A tryptophan on a loop near the N-terminus offers its broad indole ring to a binding partner. It belongs to the target, a bacterial methyltransferase type 11 domain-containing protein, and its partner here is a helical minibinder of 94 residues. None of these binders has been made or tested; all structures and binding effects are computed.

Target sequence: MMKRYIEKWLSEEKESFSGWDFSRLNGRTREEDTPWDYKKIVLDALQEDMHLLDMGTGGGEFLLTLGHPYEKTAVTEGWEPNVELCREKLGPLGIRVEQVLDDTKLPFEDGAFDLIINRHEAYDVSEVKRILKPDGLFITQQVGGRNNDWLSSFLIPGHRTEYDEFCLVNEAEKFRTAGFNLLDQQEAFPKMRFYDVGAIVYYAKVIEWEFPGFSVEKQLERLVELQKTVEKTGYVESLEHRFLIIAKNR

Starting binder: MSEEQKQKIKRLILASGFIKYNKVSKEDVFKYIKKIVKKFNLTKEELKEVIEEFLENVYELVKNNEGFPELAKKASQVAAVVENLDLDEIFKED

Co-folded model of the target and the binder:
């Protein structure tokens, strides 16, 4: 019954107003893996004697799985509560924790690091080059600007993302222009499936920049079309955008 | 200010960090928040209240997300900029 679907979608929209709890999507979405393995790539490049920086480490959960000597490890975070979490969790281990509010002014000396890793964090190529040793590596995985392009264009007719210039070819050129040797360049559009339309409503409401001005009321006809797709195939499929660069400082 | 209006403003505050997709720009956030203030006719006290609620919401998002998913990371980047905004400059006439 269509009226019951609309009531469920309005409920999802209302829940998005209570805060951002991405766990509400658990079991309601599935993301395809990238064709590369970021951890394996990092581990293949990492050597025990290297000085390592993890930019935007979060709580350090990924970093700690690498098993790198703590005294040769530094991390950054920006927002004060995240910095406090890092200092409480990682500082006692001997890991250097630095706050960064401006990626163009990193609090590190020239040539400090053999390896810098960066997953979904902002970077400035000039500062990365400055703090890397000669022959040092920068490994980054990024969300590209075409993330969810189809789904957002479908839900909001006439919408075209203005972010499409954030992609592998353009970012790789910045590294080449700065004098890096590019050892790897990969780009992919992994599938993301939504198993119910309510999950799409919650996602689109929270991810405002990909779905500007989205509402159940304004997008009702499009949501009904997606509901028919879910009934027919079991899901709605979107495409993510990911790219990877391994850049060697000269 | 209604809860619905506060939630709409909080979502727009988050969106202000995506003028450039991967980078949160202090200048872009500042300009966008000035537009929000004009659009909703906010007082300085109302903007401060909404920002404080935004920061609390981001804190809870970060604590409740395993491994800092993409959303939590972006929200944290915006929070870092918004927390340090000069409110006097935002309400200054052009």
């Amino acid at each position: 019954m269509m009226k019951r679907y609309i009531e469920k979608w309005l409920s999802e929209e209302k829940e998005s107003f209570s805060g951002w709890d991405f766990s509400r999507l658990n079991g309601r979405t599935r993301e395809e893996d990238t064709p590369w393995d970021y951890k394996k790539i990092v581990l293949d490049a990492l050597q025990e004697d290297m000085h390592l920086l993890d930019m935007g480490t979060g709580g350090g959960e990924f970093l700690l799985t690498l098993g790198h000597p703590y005294e040769k490890t530094a991390v950054t975070e920006g927002w004060e509560p995240n910095v406090e979490l890092c200092r409480e969790k990682l500082g006692p281990l001997g890991i250097r924790v630095e706050q960064v509010l401006d990626d163009t002014k990193l609090p590190f000396e020239d040539g400090a690091f053999d390896l810098i890793i960066n997953r979904h964090e902002a970077y400035d190529v000039s500062e990365v080059k400055r703090i890397l040793k000669p022959d040092g590596l920068f490994i980054t995985q990024q969300v590209g600007g075409r993330n969810n392009d189809w789904l957002s264009s479908f839900l909001i007719p006439g919408h075209r993302t203005e972010y499409d210039e954030f992609c592998l070819v353009n970012e790789a050129e910045k590294f080449r222009t700065a004098g890096f040797n590019l050892l790897d360049q990969q780009e992919a559009f992994p599938k993301m499936r939504f198993y119910d339309v309510g999950a799409i409503v919650y996602y689109a409401k929270v991810i405002e920049w990909e779905f500007p001005g989205f509402s159940v009321e304004k997008q009702l006809e499009r949501l009904v079309e997606l509901q028919k797709t879910v009934e027919k195939t079991g899901y709605v499929e979107s495409l993510e955008h990911r790219f990877l660069i391994i850049a060697k400082n000269r | 200010m209604s809860e619905e209006q506060k939630q709409k403003i909080k979502r727009l505050i988050l969106a202000s960090g995506f003028i450039k997709y991967n980078k949160v720009s202090k200048e872009d956030v500042f300009k966008y928040i000035k537009k929000i203030v004009k659009k909703f006719n906010l007082t300085k006290e109302e903007l401060k209240e909404v920002i404080e609620e935004f920061l609390e919401n981001v804190y809870e998002l970060v604590k409740n997300n395993e491994g800092f998913p993409e959303l939590a990371k972006k929200a944290s980047q915006v929070a870092a900029v918004v927390e340090n905004l000069d409110l006097d400059e935002i309400f200054k006439e052009d």

That tryptophan, target Trp20, meets binder helices 1, 3 and 4. Target Trp79 lies against helices 3 and 4, and target Trp209 against helices 1 and 4 and the binder's Tyr21. Each mutant is built on and compared with the parent, the best design so far, and only an improvement is carried forward.

## Arg11, Ala15 and Ser76

After Arg11Gly/Ala15Glu/Ser76Ala, the predicted affinity for the target is lower. Glycine gives up the arginine's contacts with target Phe17 and Lys205, and Glu15 only grazes target Trp209, whereas alanine rested against target Glu208. Ala76 stays on target Trp79 but lacks the hydroxyl that bonded to target Asn82. Lost contacts, charge repulsion or a helix loosened by glycine could each contribute.

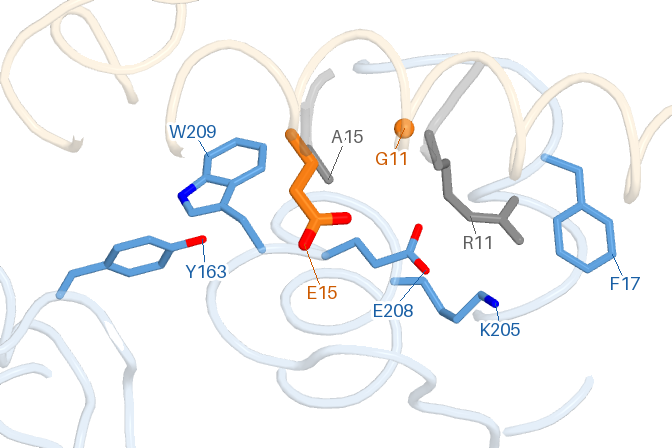
Arg11Gly/Ala15Glu, with old side chains in gray, new ones in orange, and target Phe17, Lys205, Glu208 and Trp209 in blue. Only one of the repeated predictions is pictured each time, with dashes for its possible hydrogen bonds; the description keeps to bonds found in a majority of the models.

## Lys23, Leu61 and Ala79

Lys23Tyr/Leu61Val/Ala79Asp pushes predicted binding sharply downward. In the parent, Lys23 forms a salt bridge with target Asp103, Leu61 touches target Trp20, and Ala79 touches target Trp79. The mutant cannot be placed reliably, so its contacts are unknown. Removing a charge pair and pressing a carboxylate against an indole are both plausible costs.

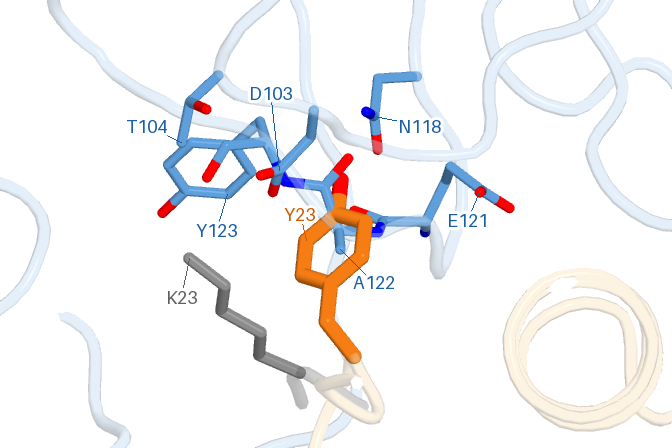
Lys23Tyr laid onto the parent's pose, near target Asp103, Thr104 and Glu121.

## Leu12, Phe54 and Tyr59

After Leu12Lys/Phe54Ile/Tyr59Arg, the binder is expected to hold the target more loosely than the parent does. Ile54 loses the phenylalanine's contact with target Trp20, and Arg59 keeps target Trp79 but loses Pro81. Binder position 12 only brushes target Glu208 in either form, so the missing aromatic rings seem the likelier cause.

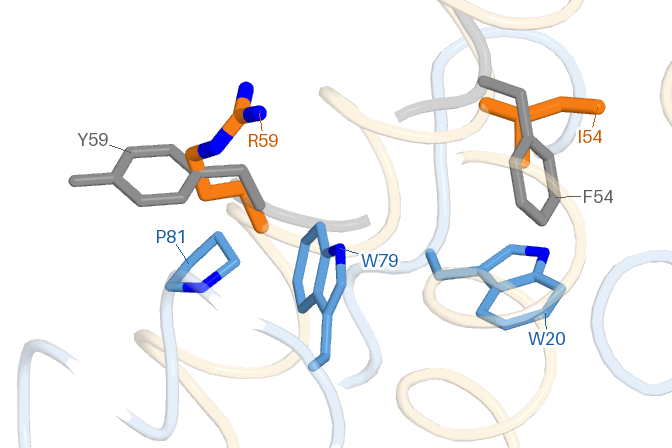
Phe54Ile/Tyr59Arg beside target Trp20, Trp79 and Pro81.

## Phe18, Glu56 and Leu71

With Phe18Tyr/Glu56Arg/Leu71Phe built in, the binder is predicted to be an essentially unchanged partner, and the parent stays. Tyr18 preserves the backbone hydrogen bond to target Tyr163 and the contact with target Trp209. Phe71 meets target Trp20, Phe22, Ile207 and Trp209 just as leucine does, suggesting that this hydrophobic patch accepts either shape. Binder position 56 remains outside the interface.

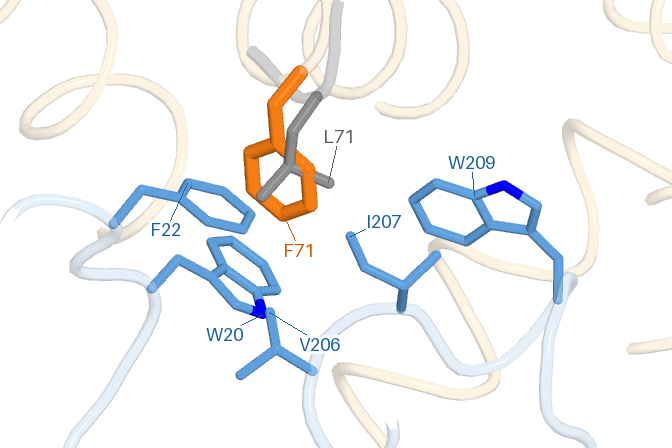
Leu71Phe among target Trp20, Phe22, Ile207 and Trp209.

## Leu14 and Val58

For the Leu14Tyr/Val58Tyr mutant, computed affinity falls steeply relative to the parent. Both original side chains touch target Trp20, with Leu14 also reaching target Trp209 and Val58 target Trp79. No trustworthy bound structure emerges for the mutant, but the spaces between these indoles may be too tight for tyrosine.

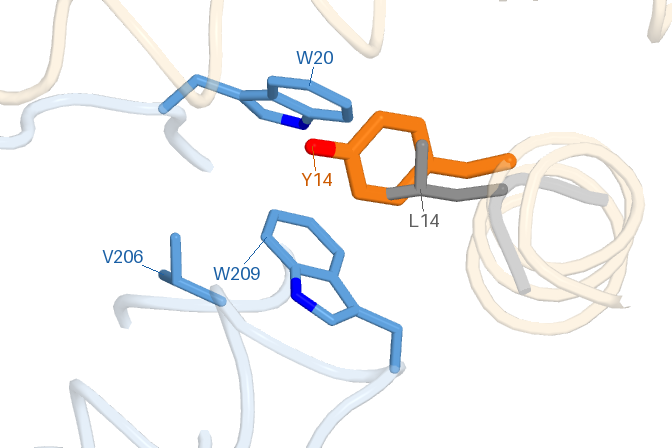
Leu14Tyr with target Trp20, Val206 and Trp209.

## Ile19, Leu55 and Asn57

After Ile19Asn/Leu55Asn/Asn57Leu, the modelled affinity is lower. Binder positions 55 and 57 still touch target Trp79 and Trp20 respectively, while position 19 loses a glancing contact with target Tyr163. An amide probably covers Trp79 less well than leucine does. Farther away, the binder's Tyr21 slips off target Val143 and Gly144, which may add to the cost.

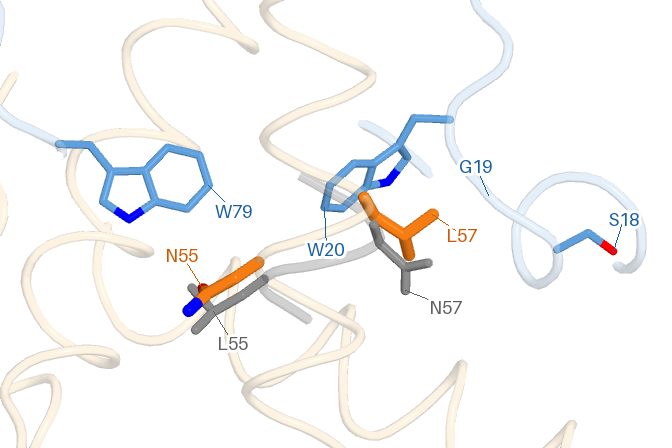
Leu55Asn/Asn57Leu near target Gly19, Trp20 and Trp79.

## Asn22, Phe54 and Asn57

Asn22Gln/Phe54His/Asn57Asp moves predicted binding downward. Gln22 retains the contact with target Phe166, and His54 the one with target Trp20, but Asp57 now only skims that tryptophan. A reasonable inference is that its indole is poorly served by a more polar ring and a neighboring charge.

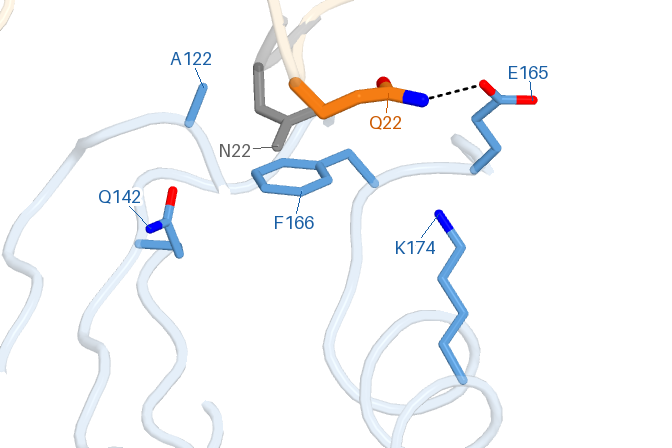
Asn22Gln near target Ala122, Glu165 and Phe166.

## Asn22, Leu61 and Gly67

After Asn22Gly/Leu61Phe/Gly67Ser, the binder is predicted to grip the target more tightly than the parent does, and it becomes the new parent. Phe61 spans target Trp20 and Phe22, where leucine reached only the former. Ser67 lightly touches target Asn26, the adjacent binder Phe68 gains target Met192, and Gly22 largely releases target Phe166. Broader hydrophobic contact may explain the gain, though no single mutation can be credited.

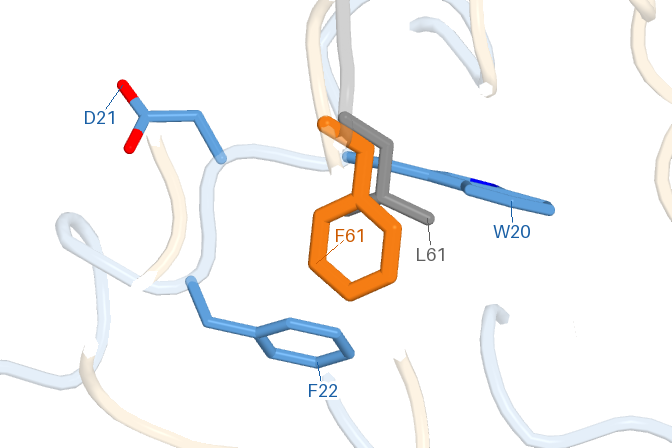
Leu61Phe beside target Trp20, Asp21 and Phe22.

## Lys23, Val62 and Lys73

If Lys23Glu/Val62Ala/Lys73Glu is introduced, the target is expected to find the binder a far looser partner. The salt bridge from Lys23 to target Asp103 disappears, as do the hydrogen bonds from Lys73 to the backbone of target Gly56 and Arg119. Ala62 loses a faint contact with target Asn82, and the whole binder shifts. Carboxylates and backbone carbonyls suit an ammonium group, so the charge reversals are the likely cause.

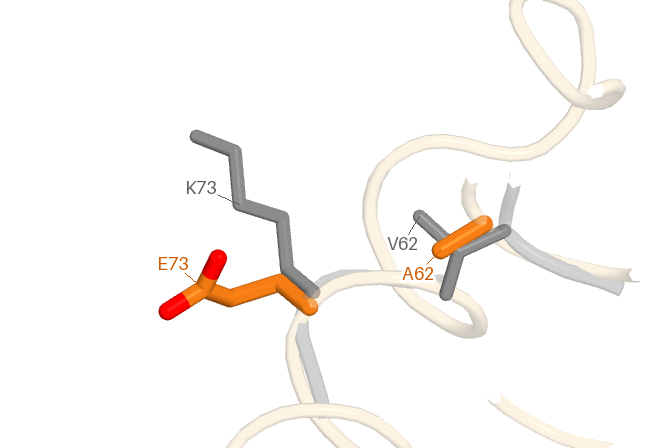
Val62Ala/Lys73Glu, with the parent laid onto the mutant's pose and no target residue near enough to draw.

## Ala15 and Lys23

For Ala15Ser/Lys23Arg, predicted affinity falls far below the parent's. Ser15 keeps alanine's contacts with target Glu208 and Trp209, but Arg23 fails to pair with target Asp103. The binder's Phe68 also leaves target Met192 and Tyr203. Positive charge alone may be insufficient at binder position 23, perhaps because guanidinium is too broad, although the serine could share the blame.

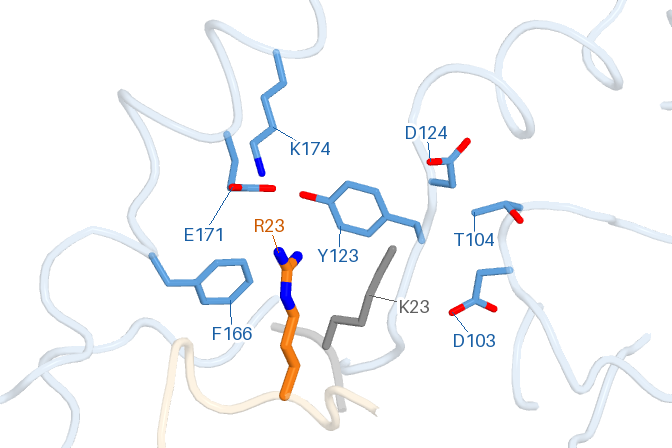
Lys23Arg near target Asp103, Thr104 and Asp124.

## Ile9, Glu60 and Glu70

After Ile9Val/Glu60Lys/Glu70Trp, the computed affinity is higher, and this mutant becomes the parent. Glu70 had a salt bridge with target Arg242 but also lay near target Glu31 and Glu240. Trp70 sheds both attraction and repulsion, keeps target His120 and Val143, and adds target Trp209. Binder positions 9 and 60 make no lasting target contact here, so the tryptophan is the probable contributor, though it is not tested alone.

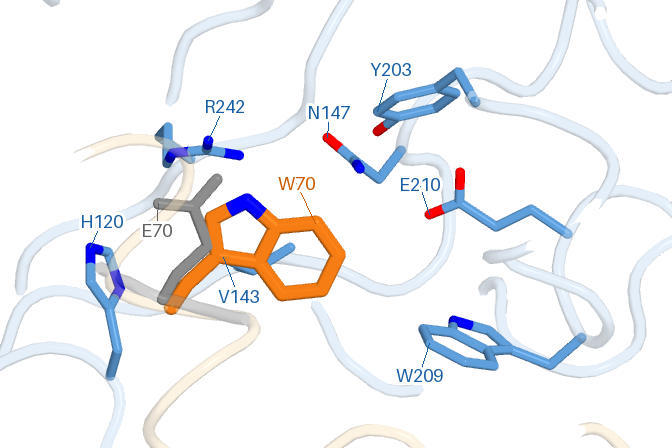
Glu70Trp among target His120, Val143, Trp209 and Arg242.

## Ala15, Tyr21 and Ala80

Ala15Ile/Tyr21Ser/Ala80Thr drives modelled binding downward. Tyr21 lies across target Val143, Gly144, Gly145, Tyr163, Phe166 and Trp209, and hydrogen bonds to target Trp209 and Glu210. Serine retains only Phe166. Ile15 also loses target Trp209, while Thr80 trades packing against target Trp79 for a hydrogen bond to its backbone. The space vacated by the tyrosine probably matters most.

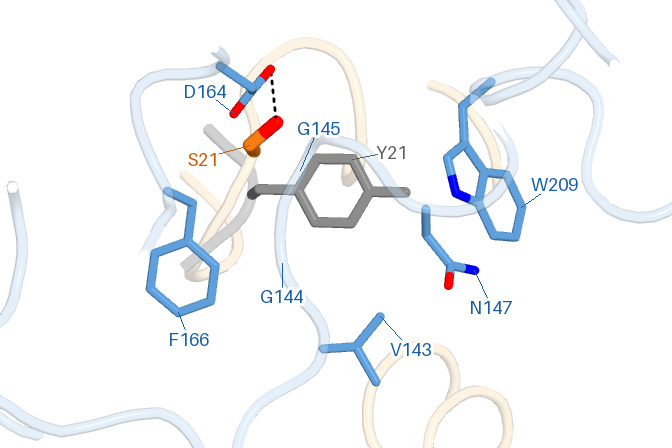
Tyr21Ser with target Val143, Gly144, Gly145, Phe166 and Trp209.

## Phe61 and Gln77

After Phe61Met/Gln77Glu, the binder is predicted to hold on more tightly than the parent, which it replaces. Met61 touches target Trp20 and Phe22, whereas Phe61 in this parent touched only Trp20. Backbone hydrogen bonds now join Met61 to target Trp20, and the binder's Asn64 to target Phe22 and Ser23. Glu77 exchanges a hydrogen bond to target Glu121 for one to the backbone of target Ala122. Together, these bonds may outweigh its closeness to the negative Glu121.

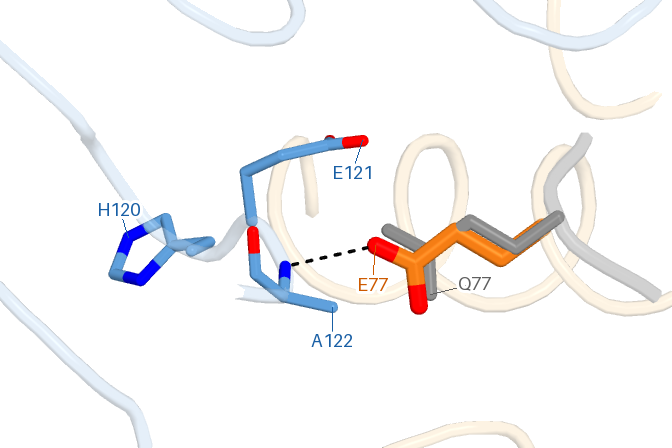
Gln77Glu beside target His120, Glu121 and Ala122.

## Leu14, Phe18 and Lys23

With Leu14Asn/Phe18Met/Lys23Glu, the binder is expected to be a much looser partner. In the parent, Leu14 bridges target Trp20 and Trp209, Phe18 leans on target Trp209, and Lys23 pairs with target Asp103. The mutant's placement is too uncertain to assign contacts, but an amide between indoles and an acid facing an aspartate are both likely liabilities.

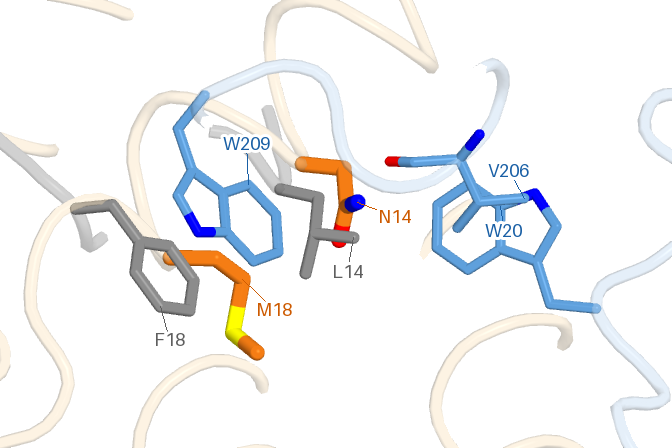
Leu14Asn/Phe18Met laid onto the parent's pose, near target Trp20, Val206 and Trp209.

## Leu14, Phe54 and Phe68

For Leu14Phe/Phe54Trp/Phe68Met, predicted affinity falls relative to the parent. The larger Phe14 and Trp54 meet the same target tryptophans as before and gain no partners. Met68 keeps target Phe22 and Tyr203 but loses Leu25, Thr29 and Met192, and the backbone bond from Met61 to target Trp20 breaks. Reduced coverage and crowding around Trp20 are both possible causes.

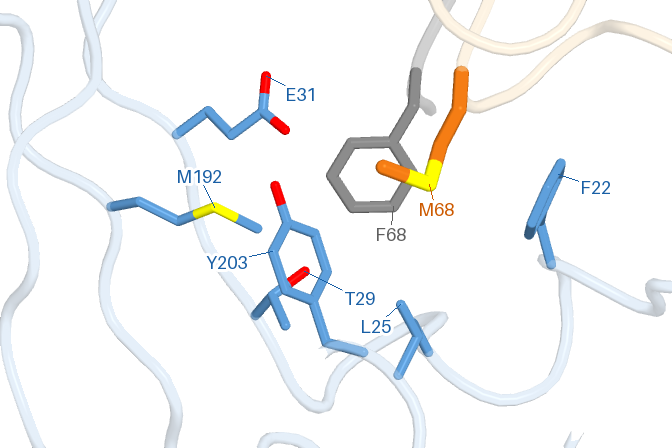
Phe68Met among target Phe22, Leu25, Thr29, Met192 and Tyr203.

## The resulting binder

The best design is the Phe61Met/Gln77Glu mutant. Relative to the start it carries Ile9Val/Asn22Gly/Glu60Lys/Leu61Met/Gly67Ser/Glu70Trp/Gln77Glu, and it is predicted to bind far better, through a confidently modelled interface.

Final binder: MSEEQKQKVKRLILASGFIKYGKVSKEDVFKYIKKIVKKFNLTKEELKEVIEEFLENVYKMVKNNESFPWLAKKASEVAAVVENLDLDEIFKED

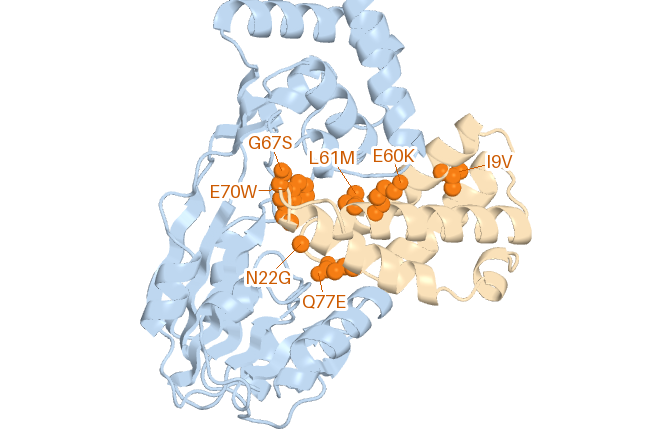
The final complex, with the target in pale blue, the binder in pale orange and side chains that differ from the start as orange spheres.

The predictions favor well-fitted hydrophobic cover for target Trp20, Trp79 and Trp209, although grouped mutations make each positional preference an inference. On the binder, that means aliphatic residues at 14, 55 and 58, alanine at 15 and 79, phenylalanine at 54 and 68, tyrosine at 21 and 59, methionine at 61 and tryptophan at 70. Position 18 accepts phenylalanine or tyrosine, and 71 leucine or phenylalanine. The favored polar anchors are Lys23 against target Asp103, Lys73 against the target backbone, and backbone pairing along target Trp20 to Ser23.

The same predictions argue against replacing the binder's Lys23, even with arginine, reversing the charge of Lys73, or giving up the rings of Tyr21 and Phe68. They also disfavor aromatic bulk at 14 and 58, and more polar substitutes for the hydrophobic side chains that cover the target's tryptophans.